# Tuning a minibinder against a Streptomyces peptidoglycan binding-like protein

A phenylalanine on one strand of the target lay where both helices of a 69-residue minibinder converged. Around it, the site spread over neighboring strands, helices and loops of this peptidoglycan binding-like domain-containing protein from Streptomyces. Every structure here, and every gain, loss or tie, was computed rather than measured.

Target sequence: MSVKRALVALAACTALGLTALSTSPASASISQGYIFGTGTITDDWGDEGPLWAGGKYQISNAVGLWQYVLWAEGAREQNGTAYDYADIDCDFGANTTYATKKLQARWGLEADGVVGSKTFSIADNHLRGSTGKVYYFGKARAVTFVRSSGGAYRFENPEAGVGSNLWETAIYDPFATCFVPGG

Starting binder: QEILVLSEEEFEKRFAKFLKEYKEKYGLGEEEGLSEEKLEELFERFLEEIDKFIRLDFQEAKKKRNAKQ

Folding the sequences together gives this model.
């Protein structure tokens, strides 16, 4: 078995769409309070969301995690450039809505700007894991998440100083602290 | 210190090369299959090798973000 099979195995490590025909017991991740997964990494986000402008969780670390996905995917923002690291601010505003619609269209989804289970279920196919770290491989770049032993997803605080390593849990709670420098 | 931005496409190309080099190093033919367990092991080792590049890209993005403030 060749490089071709290794590449297929890389994709196959993602619980391919073949498992999409079975219903797994899904945890309602909003009821858990954070973006969460404990099983096969490429199916971790199947019950996440919804996140959207004007929604209950519009300002949250869950939005922060989604914005890292937009950055990894180089989704187009209102000014025509790729979504930038500086746009990661845990606020699902107009620019994040625009970029989300562009990414949904790229993925063949309804471009409604609402990050629900369908959108998250395509995004999680891009996850690849190793011990303690989970990488999202997007069209533009890779980004690192951490999945805790309890299944909580974390991302690095983008407001922390260069060289700092502060991890934030992708909590849905509205008005929870979002990017707290210095811990 | 060289900044490498790893798109999904570039990642796949580099992993394919890593597997080819592994097979050559251990005298395996290119068509010789690896068990699913061995492939997963090698994939995890490869992720550890590229982790430093992903971290450097992240730190560069932080520098650019701070400069925009």
């Amino acid at each position: 078995m060749s490089v071709k099979r290794a590449l297929v195995a890389l994709a196959a490590c993602t619980a391919l769409g073949l498992t999409a025909l079975s219903t797994s017991p899904a945890s309602a991740s909003i009821s858990q309070g954070y973006i969460f997964g404990t099983g096969t990494i490429t199916d971790d986000w199947g019950d996440e969301g919804p996140l959207w402008a004007g929604g209950k969780y519009q300002i949250s670390n869950a939005v922060g995690l989604w914005q890292y996905v937009l950055w990894a995917e180089g989704a187009r923002e209102q000014n025509g450039t790729a979504y930038d690291y500086a746009d990661i601010d845990c606020d699902f505003g107009a620019n994040t809505t625009y970029a989300t619609k562009k990414l949904q269209a790229r993925w063949g989804l309804e471009a409604d700007g609402v990050v629900g289970s369908k959108t998250f279920s395509i995004a999680d196919n891009h996850l690849r894991g190793s011990t303690g770290k989970v990488y999202y491989f997007g069209k533009a770049r890779a980004v690192t998440f951490v999945r805790s032993s309890g299944g909580a997803y974390r991302f690095e605080n983008p407001e922390a100083g260069v060289g700092s390593n502060l991890w934030e849990t992708a909590i849905y709670d509205p008005f929870a602290t979002c990017f707290v420098p210095g811990g | 210190q060289e900044i490498l931005v790893l798109s999904e496409e570039e990642f796949e190309k580099r992993f394919a090369k890593f597997l080819k080099e592994y097979k050559e190093k251990y005298g395996l033919g290119e068509e010789e299959g690896l068990s699913e367990e061995k492939l997963e092991e090698l994939f995890e080792r490869f992720l550890e090798e590229i982790d430093k590049f992903i971290r450097l890209d992240f730190q560069e993005a932080k520098k650019k973000r701070n400069a925009k403030q």

A script chose the replacements and made each set on the current lead, which at first was the starting binder.

## Trial 1: Glu31Leu and Asp51Phe

The binder's Glu31, in a loop, had no stable contact with the target. Its Asp51, on the second helix, formed a salt bridge with target Lys133 and hydrogen-bonded to and rested against Tyr135.

Predicted affinity was far lower, and the model could not place the binder reliably. Phenylalanine can supply neither polar interaction, a plausible cause, though Glu31Leu may have contributed.

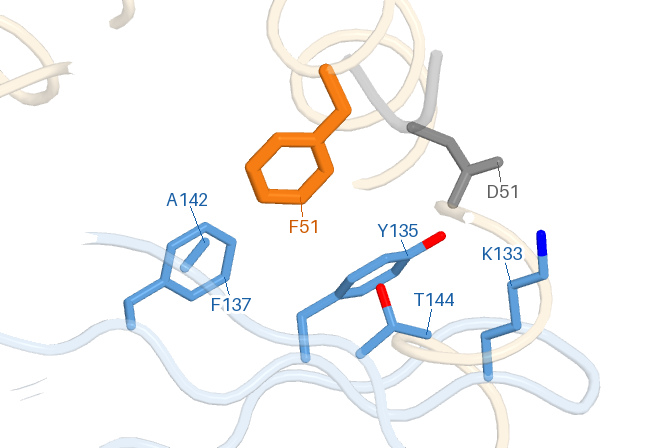
Asp51Phe overlaid on the earlier pose near target Lys133 and Tyr135, with the old side chain gray, the new one orange and target residues blue. Throughout, dashed lines are the polar contacts of just the one model drawn; the description keeps to bonds found in a majority of the models.

## Trial 2: Leu6Gln and Phe43Met

Leu6, in the binder's opening loop, made a backbone hydrogen bond with target Ala142. Phe43, on the second helix, lay against target Leu10 and Arg128.

The variant ranked lower. Gln6 bonded to the backbone of target Arg141 instead, binder Val5 lost its contact with that arginine, and Met43 only grazed Arg128. A polar side chain may have unsettled the loop.

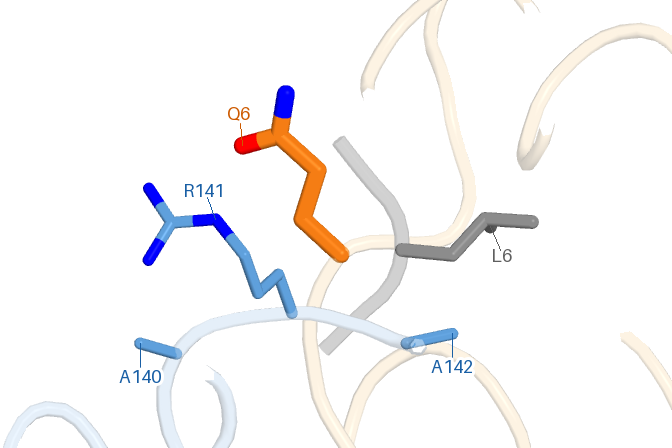
Leu6Gln beside target Ala140, Arg141 and Ala142.

## Trial 3: Leu19Trp and Glu31Met

Neither Leu19, on the binder's first helix, nor Glu31 touched the target consistently.

This pair came out far behind in the prediction. Trp19 still found no partner, but Met31 met target Met1 and Ala6, while binder Glu8 lost its hold on target His126, Phe137 and Gly138. The added hydrophobic surface may have drawn the binder toward the target's greasy N-terminus at the expense of the main site.

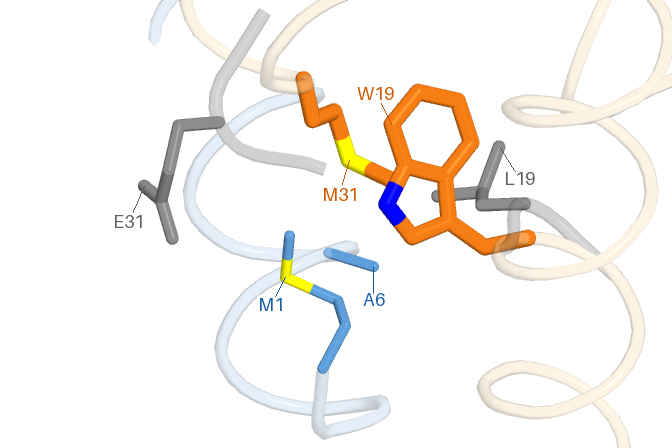
Glu31Met and Leu19Trp, with the old binder overlaid on the new pose and target Met1 and Ala6 drawn.

## Trial 4: Phe15Tyr and Lys68Phe

Phe15, on the binder's first helix, leaned on target Leu10. Lys68, near the binder's end, formed a salt bridge with target Asp84.

Predicted affinity was essentially unchanged, and the current lead stayed. Tyr15 touched target Val3 instead, and Phe68 made no lasting contact. Both original interactions appeared dispensable.

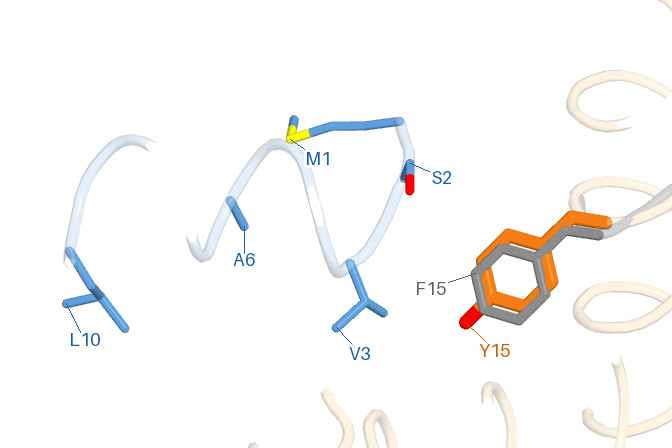
Phe15Tyr near target Val3, Ala6 and Leu10.

## Trial 5: Glu8Gln and Phe43Gln

The binder's Glu8, on the first helix, hydrogen-bonded to target His126, packed against Phe137 and made a backbone bond with Gly138. Its Phe43 covered target Leu10 and Arg128.

The variant ranked higher and became the current lead. Gln8 kept those interactions, so the charge seemed unnecessary. Gln43 only brushed Arg128, against which binder Leu47 now settled. Removing the ring may have made room, but neither replacement was tested alone.

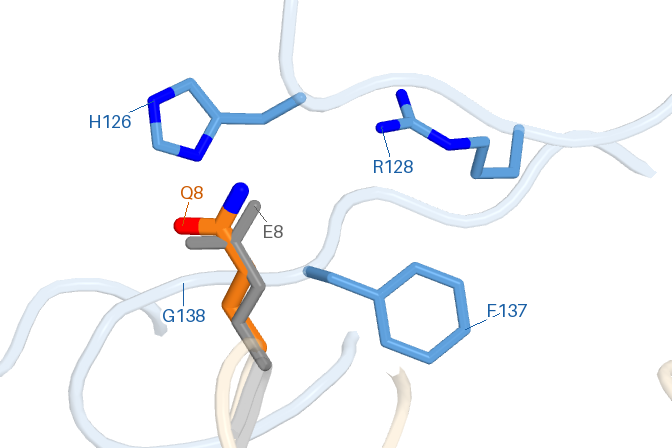
Glu8Gln among target His126, Arg128, Phe137 and Gly138.

## Trial 6: Leu6Glu and Gln69Glu

The binder's Leu6 still bonded through its backbone to target Ala142, and its terminal Gln69 lightly touched target Glu159.

By the model, the result was much less likely to bind. Glu6 retained the backbone bond, while Glu69 put a negative charge close to Glu159. That repulsion, the loss of a hydrophobic side chain at position 6, or both could explain the drop.

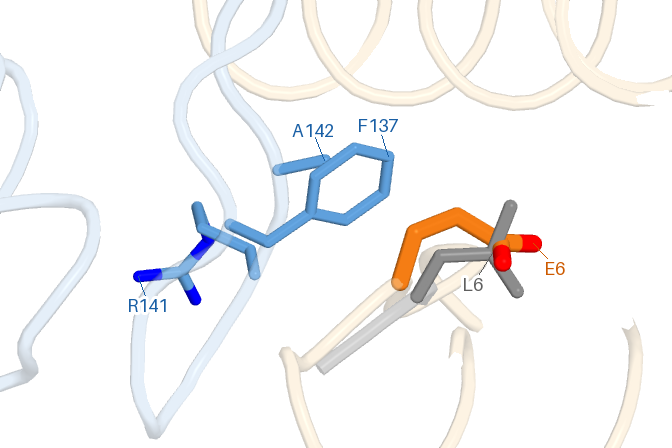
Leu6Glu near target Phe137, Arg141 and Ala142, with the old binder overlaid on the new pose.

## Trial 7: Leu6Gln and Asp57Gln

Leu6 tied the binder's loop to target Ala142, while Asp57, on the second helix, formed a salt bridge with target Arg141.

This was a far poorer predicted binder. Gln6 had no persistent contact, Gln57 scarcely reached Arg141, and binder Val5 also left that arginine. Together, the replacements probably loosened the grip on this edge of the site.

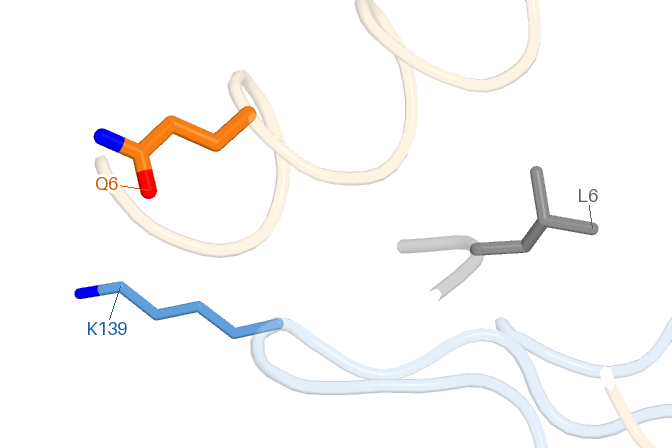
Leu6Gln with target Lys139, the old binder overlaid on the new pose.

## Trial 8: Ile54Leu and Arg65Tyr

On the binder's second helix, Ile54 nestled against target Tyr135, Phe137 and Ala142. Binder Arg65 hydrogen-bonded to the backbones of target Tyr85 and Ile88, packed against Tyr85, Ala86 and Pro158, and formed a salt bridge with Glu159.

The variant ranked far lower. Leu54 kept only Tyr135. Tyr65 touched Tyr85 and Ala86 and hydrogen-bonded to Glu159, but lost the backbone bonds and charge pairing. Isoleucine's branching and arginine's charged, hydrogen-donating tip may both have mattered.

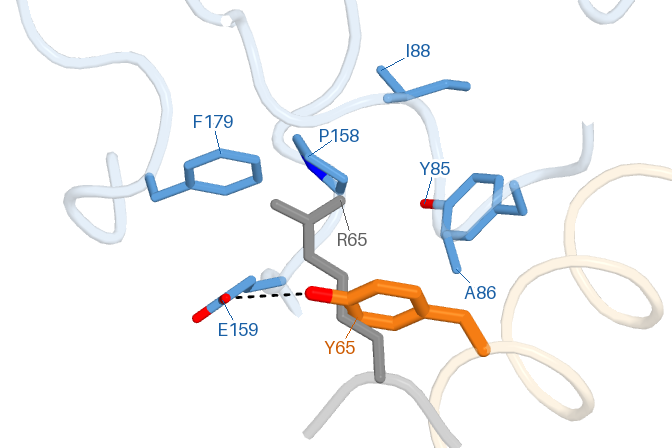
Arg65Tyr among target Tyr85, Ala86, Ile88, Pro158 and Glu159.

## Trial 9: Phe11Asp and Ile50Trp

Phe11 and Ile50, from the binder's first and second helices respectively, both pressed against target Phe137.

Predicted affinity was much lower, and no trustworthy pose emerged. Aspartate would bring a charge into this hydrophobic cluster, and tryptophan could overcrowd it.

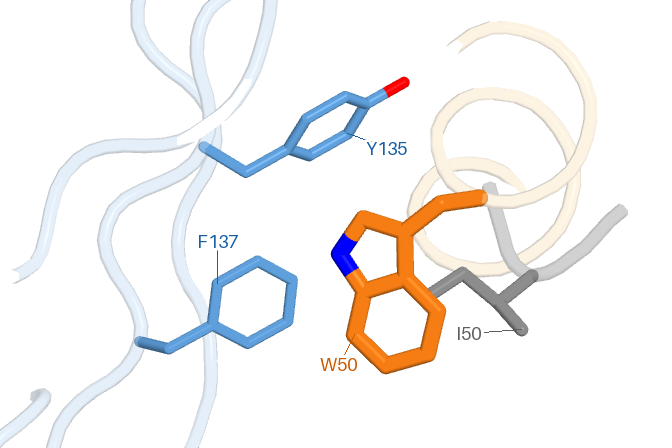
Ile50Trp overlaid on the earlier pose beside target Tyr135 and Phe137.

## Trial 10: Glu12Asp and Gln43Asn

Glu12, on the binder's first helix, had no regular target partner, and its Gln43 skimmed target Arg128.

Shortening both left the design behind in the prediction. Asp12 remained unengaged and Asn43 grazed target Leu10. Binder Gln8 lost target Phe137 and Gly138, and binder Leu47 lost Arg128. Both new residues favor helices less than the old ones, which might explain these indirect losses.

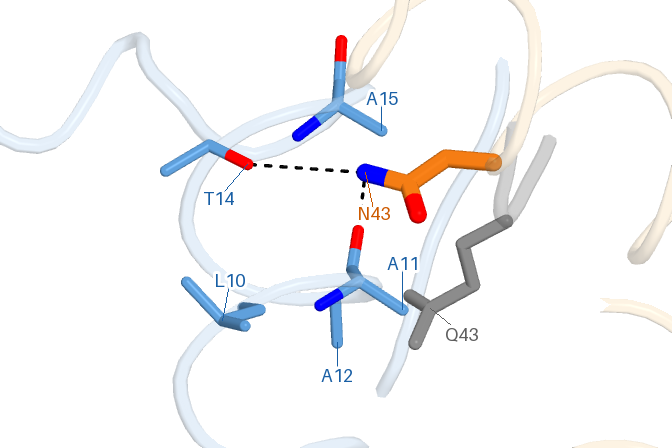
Gln43Asn near target Leu10, Ala11 and Thr14, with the old binder overlaid on the new pose.

## Trial 11: Leu6Gly and Leu47Asn

Alongside the binder's Leu6, with its backbone bond to target Ala142, this trial changed Leu47, which sat on the second helix against target Arg128, Tyr135 and Phe137.

The model judged the variant far less likely to bind and settled on no dependable pose. Glycine may have made the loop too flexible, and asparagine is a poor match for aromatic rings.

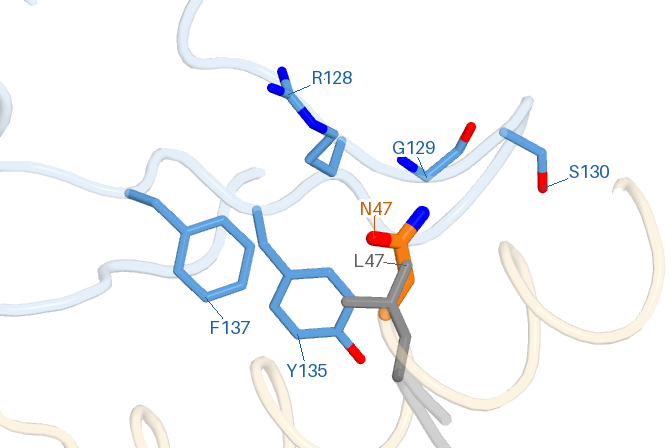
Leu47Asn overlaid on the earlier pose near target Arg128, Tyr135 and Phe137.

## Trial 12: Asp51Arg and Lys62Glu

The binder's Asp51 engaged target Lys133 and Tyr135. Farther along the helix, Lys62 formed a salt bridge with target Glu156, hydrogen-bonded to the Ala160 backbone and lay against Ala160 and Val162.

With both charges reversed, the design ranked far lower and had no credible placement. In the earlier pose, each new side chain would face a like charge, making repulsion a likely cause.

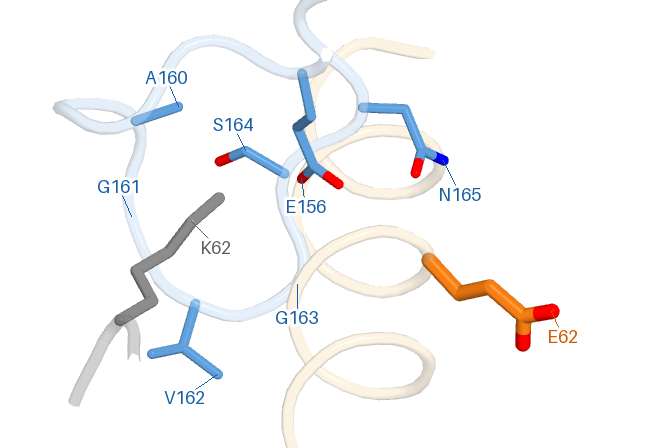
Lys62Glu overlaid on the earlier pose near target Glu156, Ala160 and Val162.

## Trial 13: Phe11Tyr and Asp51Leu

The binder's Phe11 rested on target Phe137, and its Asp51 linked target Lys133 and Tyr135.

A much poorer predicted binder resulted, again with an uncertain pose. Leucine is near aspartate in size but cannot make its polar bonds. Whether the added hydroxyl of Tyr11 also hurt could not be resolved.

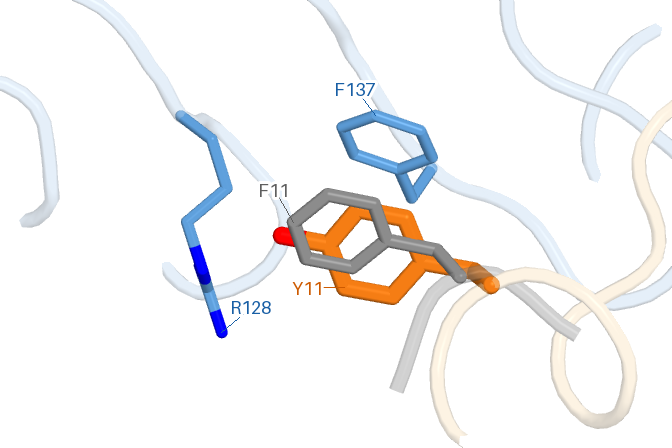
Phe11Tyr overlaid on the earlier pose beside target Arg128 and Phe137.

## Trial 14: Asp57Glu and Phe58Lys

The binder's Asp57 paired with target Arg141. Its neighbor Phe58 sat among target Tyr68, Trp71, Tyr85 and Glu156.

The prediction put this variant far behind. Glu57 preserved the salt bridge and added packing, whereas Lys58 lost Trp71 and made only glancing contact with the rest. Placing a charge in this largely aromatic pocket was the likelier problem.

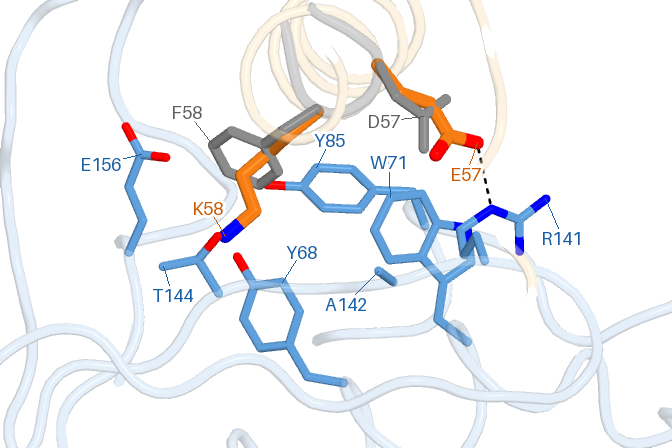
Phe58Lys and Asp57Glu with target Tyr68, Trp71, Tyr85, Arg141 and Glu156.

## Trial 15: Leu6Ala and Gln43His

The binder's Leu6 made its backbone bond to target Ala142, and its Gln43 sat at the fringe of target Arg128.

Predicted affinity was far lower. Ala6 touched target Phe137 but lost the backbone bond, His43 just reached Arg128 and Gly129, and binder Gln8 lost target Phe137 and Gly138. Alanine may have been too small to hold the loop in position.

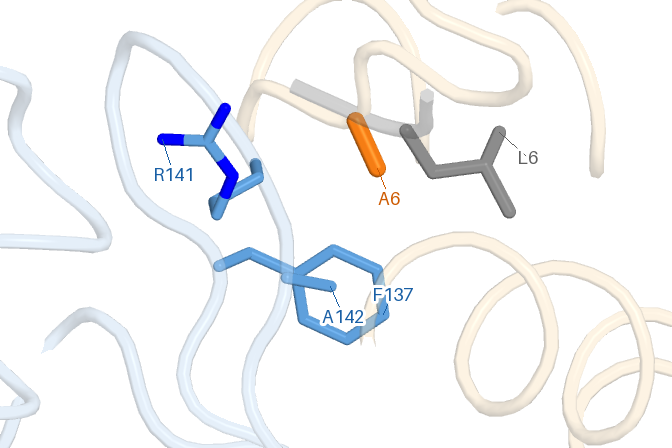
Leu6Ala near target Phe137, Arg141 and Ala142.

## Trial 16: Asp51His and Lys62Pro

The binder's Asp51 was bound to target Lys133 and Tyr135, and its Lys62 to target Glu156 and the loop around Ala160.

This variant was much less likely to bind, by the model, and its position was unresolved. Neither replacement could maintain the original salt bridge, and proline probably disrupted the helix too.

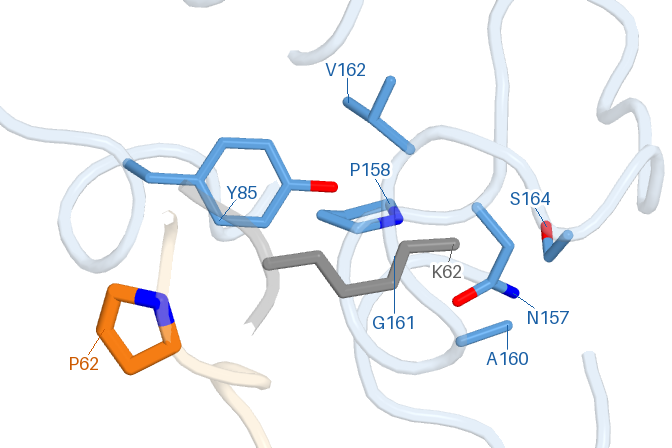
Lys62Pro overlaid on the earlier pose near target Tyr85, Ala160 and Val162.

## Trial 17: Leu6Ile and Phe58Leu

The binder's Leu6 met target Ala142 backbone to backbone, while its Phe58 occupied the pocket of target Tyr68, Trp71, Tyr85 and Glu156.

The pair came out ahead in the prediction and became the current lead. Ile6 kept the backbone bond and added packing against target Phe137. Leu58 gave up only Tyr68, and binder Arg65 gained a hydrogen bond to the backbone of target Pro158. Isoleucine suits extended backbones and leucine kept the pocket contact hydrophobic, so either could have helped.

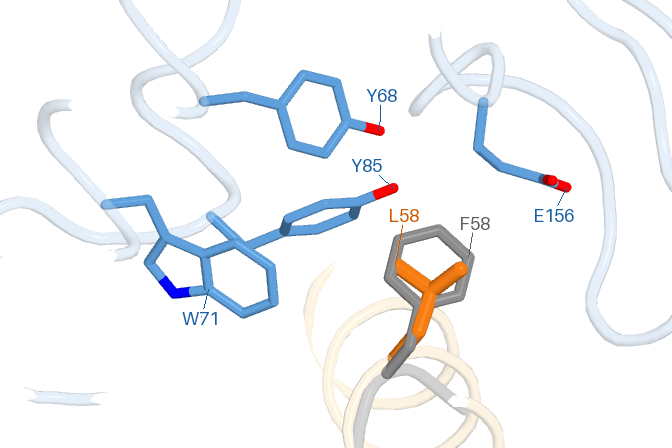
Phe58Leu among target Tyr68, Trp71, Tyr85 and Glu156.

## Trial 18: Leu47Phe and Leu58Val

The binder's Leu47 lay across target Arg128, Gly129, Tyr135 and Phe137, and its Leu58 against target Trp71, Tyr85 and Glu156.

The variant ranked far lower, without a reliable pose. Both positions stayed hydrophobic, which pointed to shape: phenylalanine may have been too bulky, or valine too short.

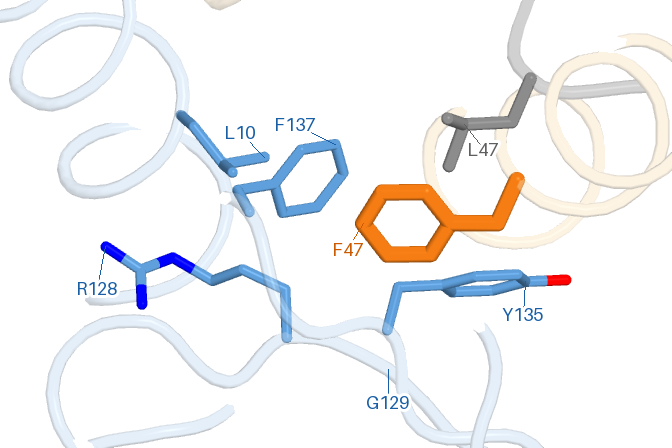
Leu47Phe overlaid on the earlier pose near target Arg128, Gly129, Tyr135 and Phe137.

## What this target wants from a binder

The best design came from trial 17 and carried Leu6Ile, Glu8Gln, Phe43Gln and Phe58Leu. Its predicted affinity was far higher than the starting binder's, and its interface was modelled with confidence.

Final binder: QEILVISQEEFEKRFAKFLKEYKEKYGLGEEEGLSEEKLEELQERFLEEIDKFIRLDLQEAKKKRNAKQ

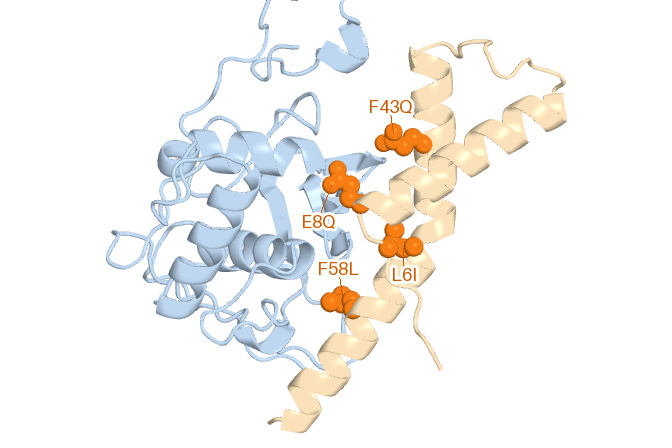
The final complex, with the target pale blue, the binder pale orange and side chains that differ from the start as orange spheres.

Because replacements came in pairs, each preference is an inference. The predictions favored a hydrophobic cluster around target Phe137 and Tyr135, built from binder Ile6, Phe11, Leu47, Ile50 and Ile54. Position 6 did best with a sizable hydrophobic residue and an intact backbone bond to target Ala142. Binder position 58 suited leucine or phenylalanine against target Trp71 and Tyr85, and the favored designs had glutamine at positions 8 and 43.

Around that core, the predictions favored complementary charges: binder Asp51 with target Lys133, an acidic residue at binder position 57 with target Arg141, binder Lys62 with target Glu156, and binder Arg65 with target Glu159. Every variant that replaced Asp51 or Lys62 lost its confident pose.

They disfavored broken or reversed charge pairs at those positions, small or polar residues at position 6, charges or poorly sized side chains in the hydrophobic patches, and extra greasy surface away from the site.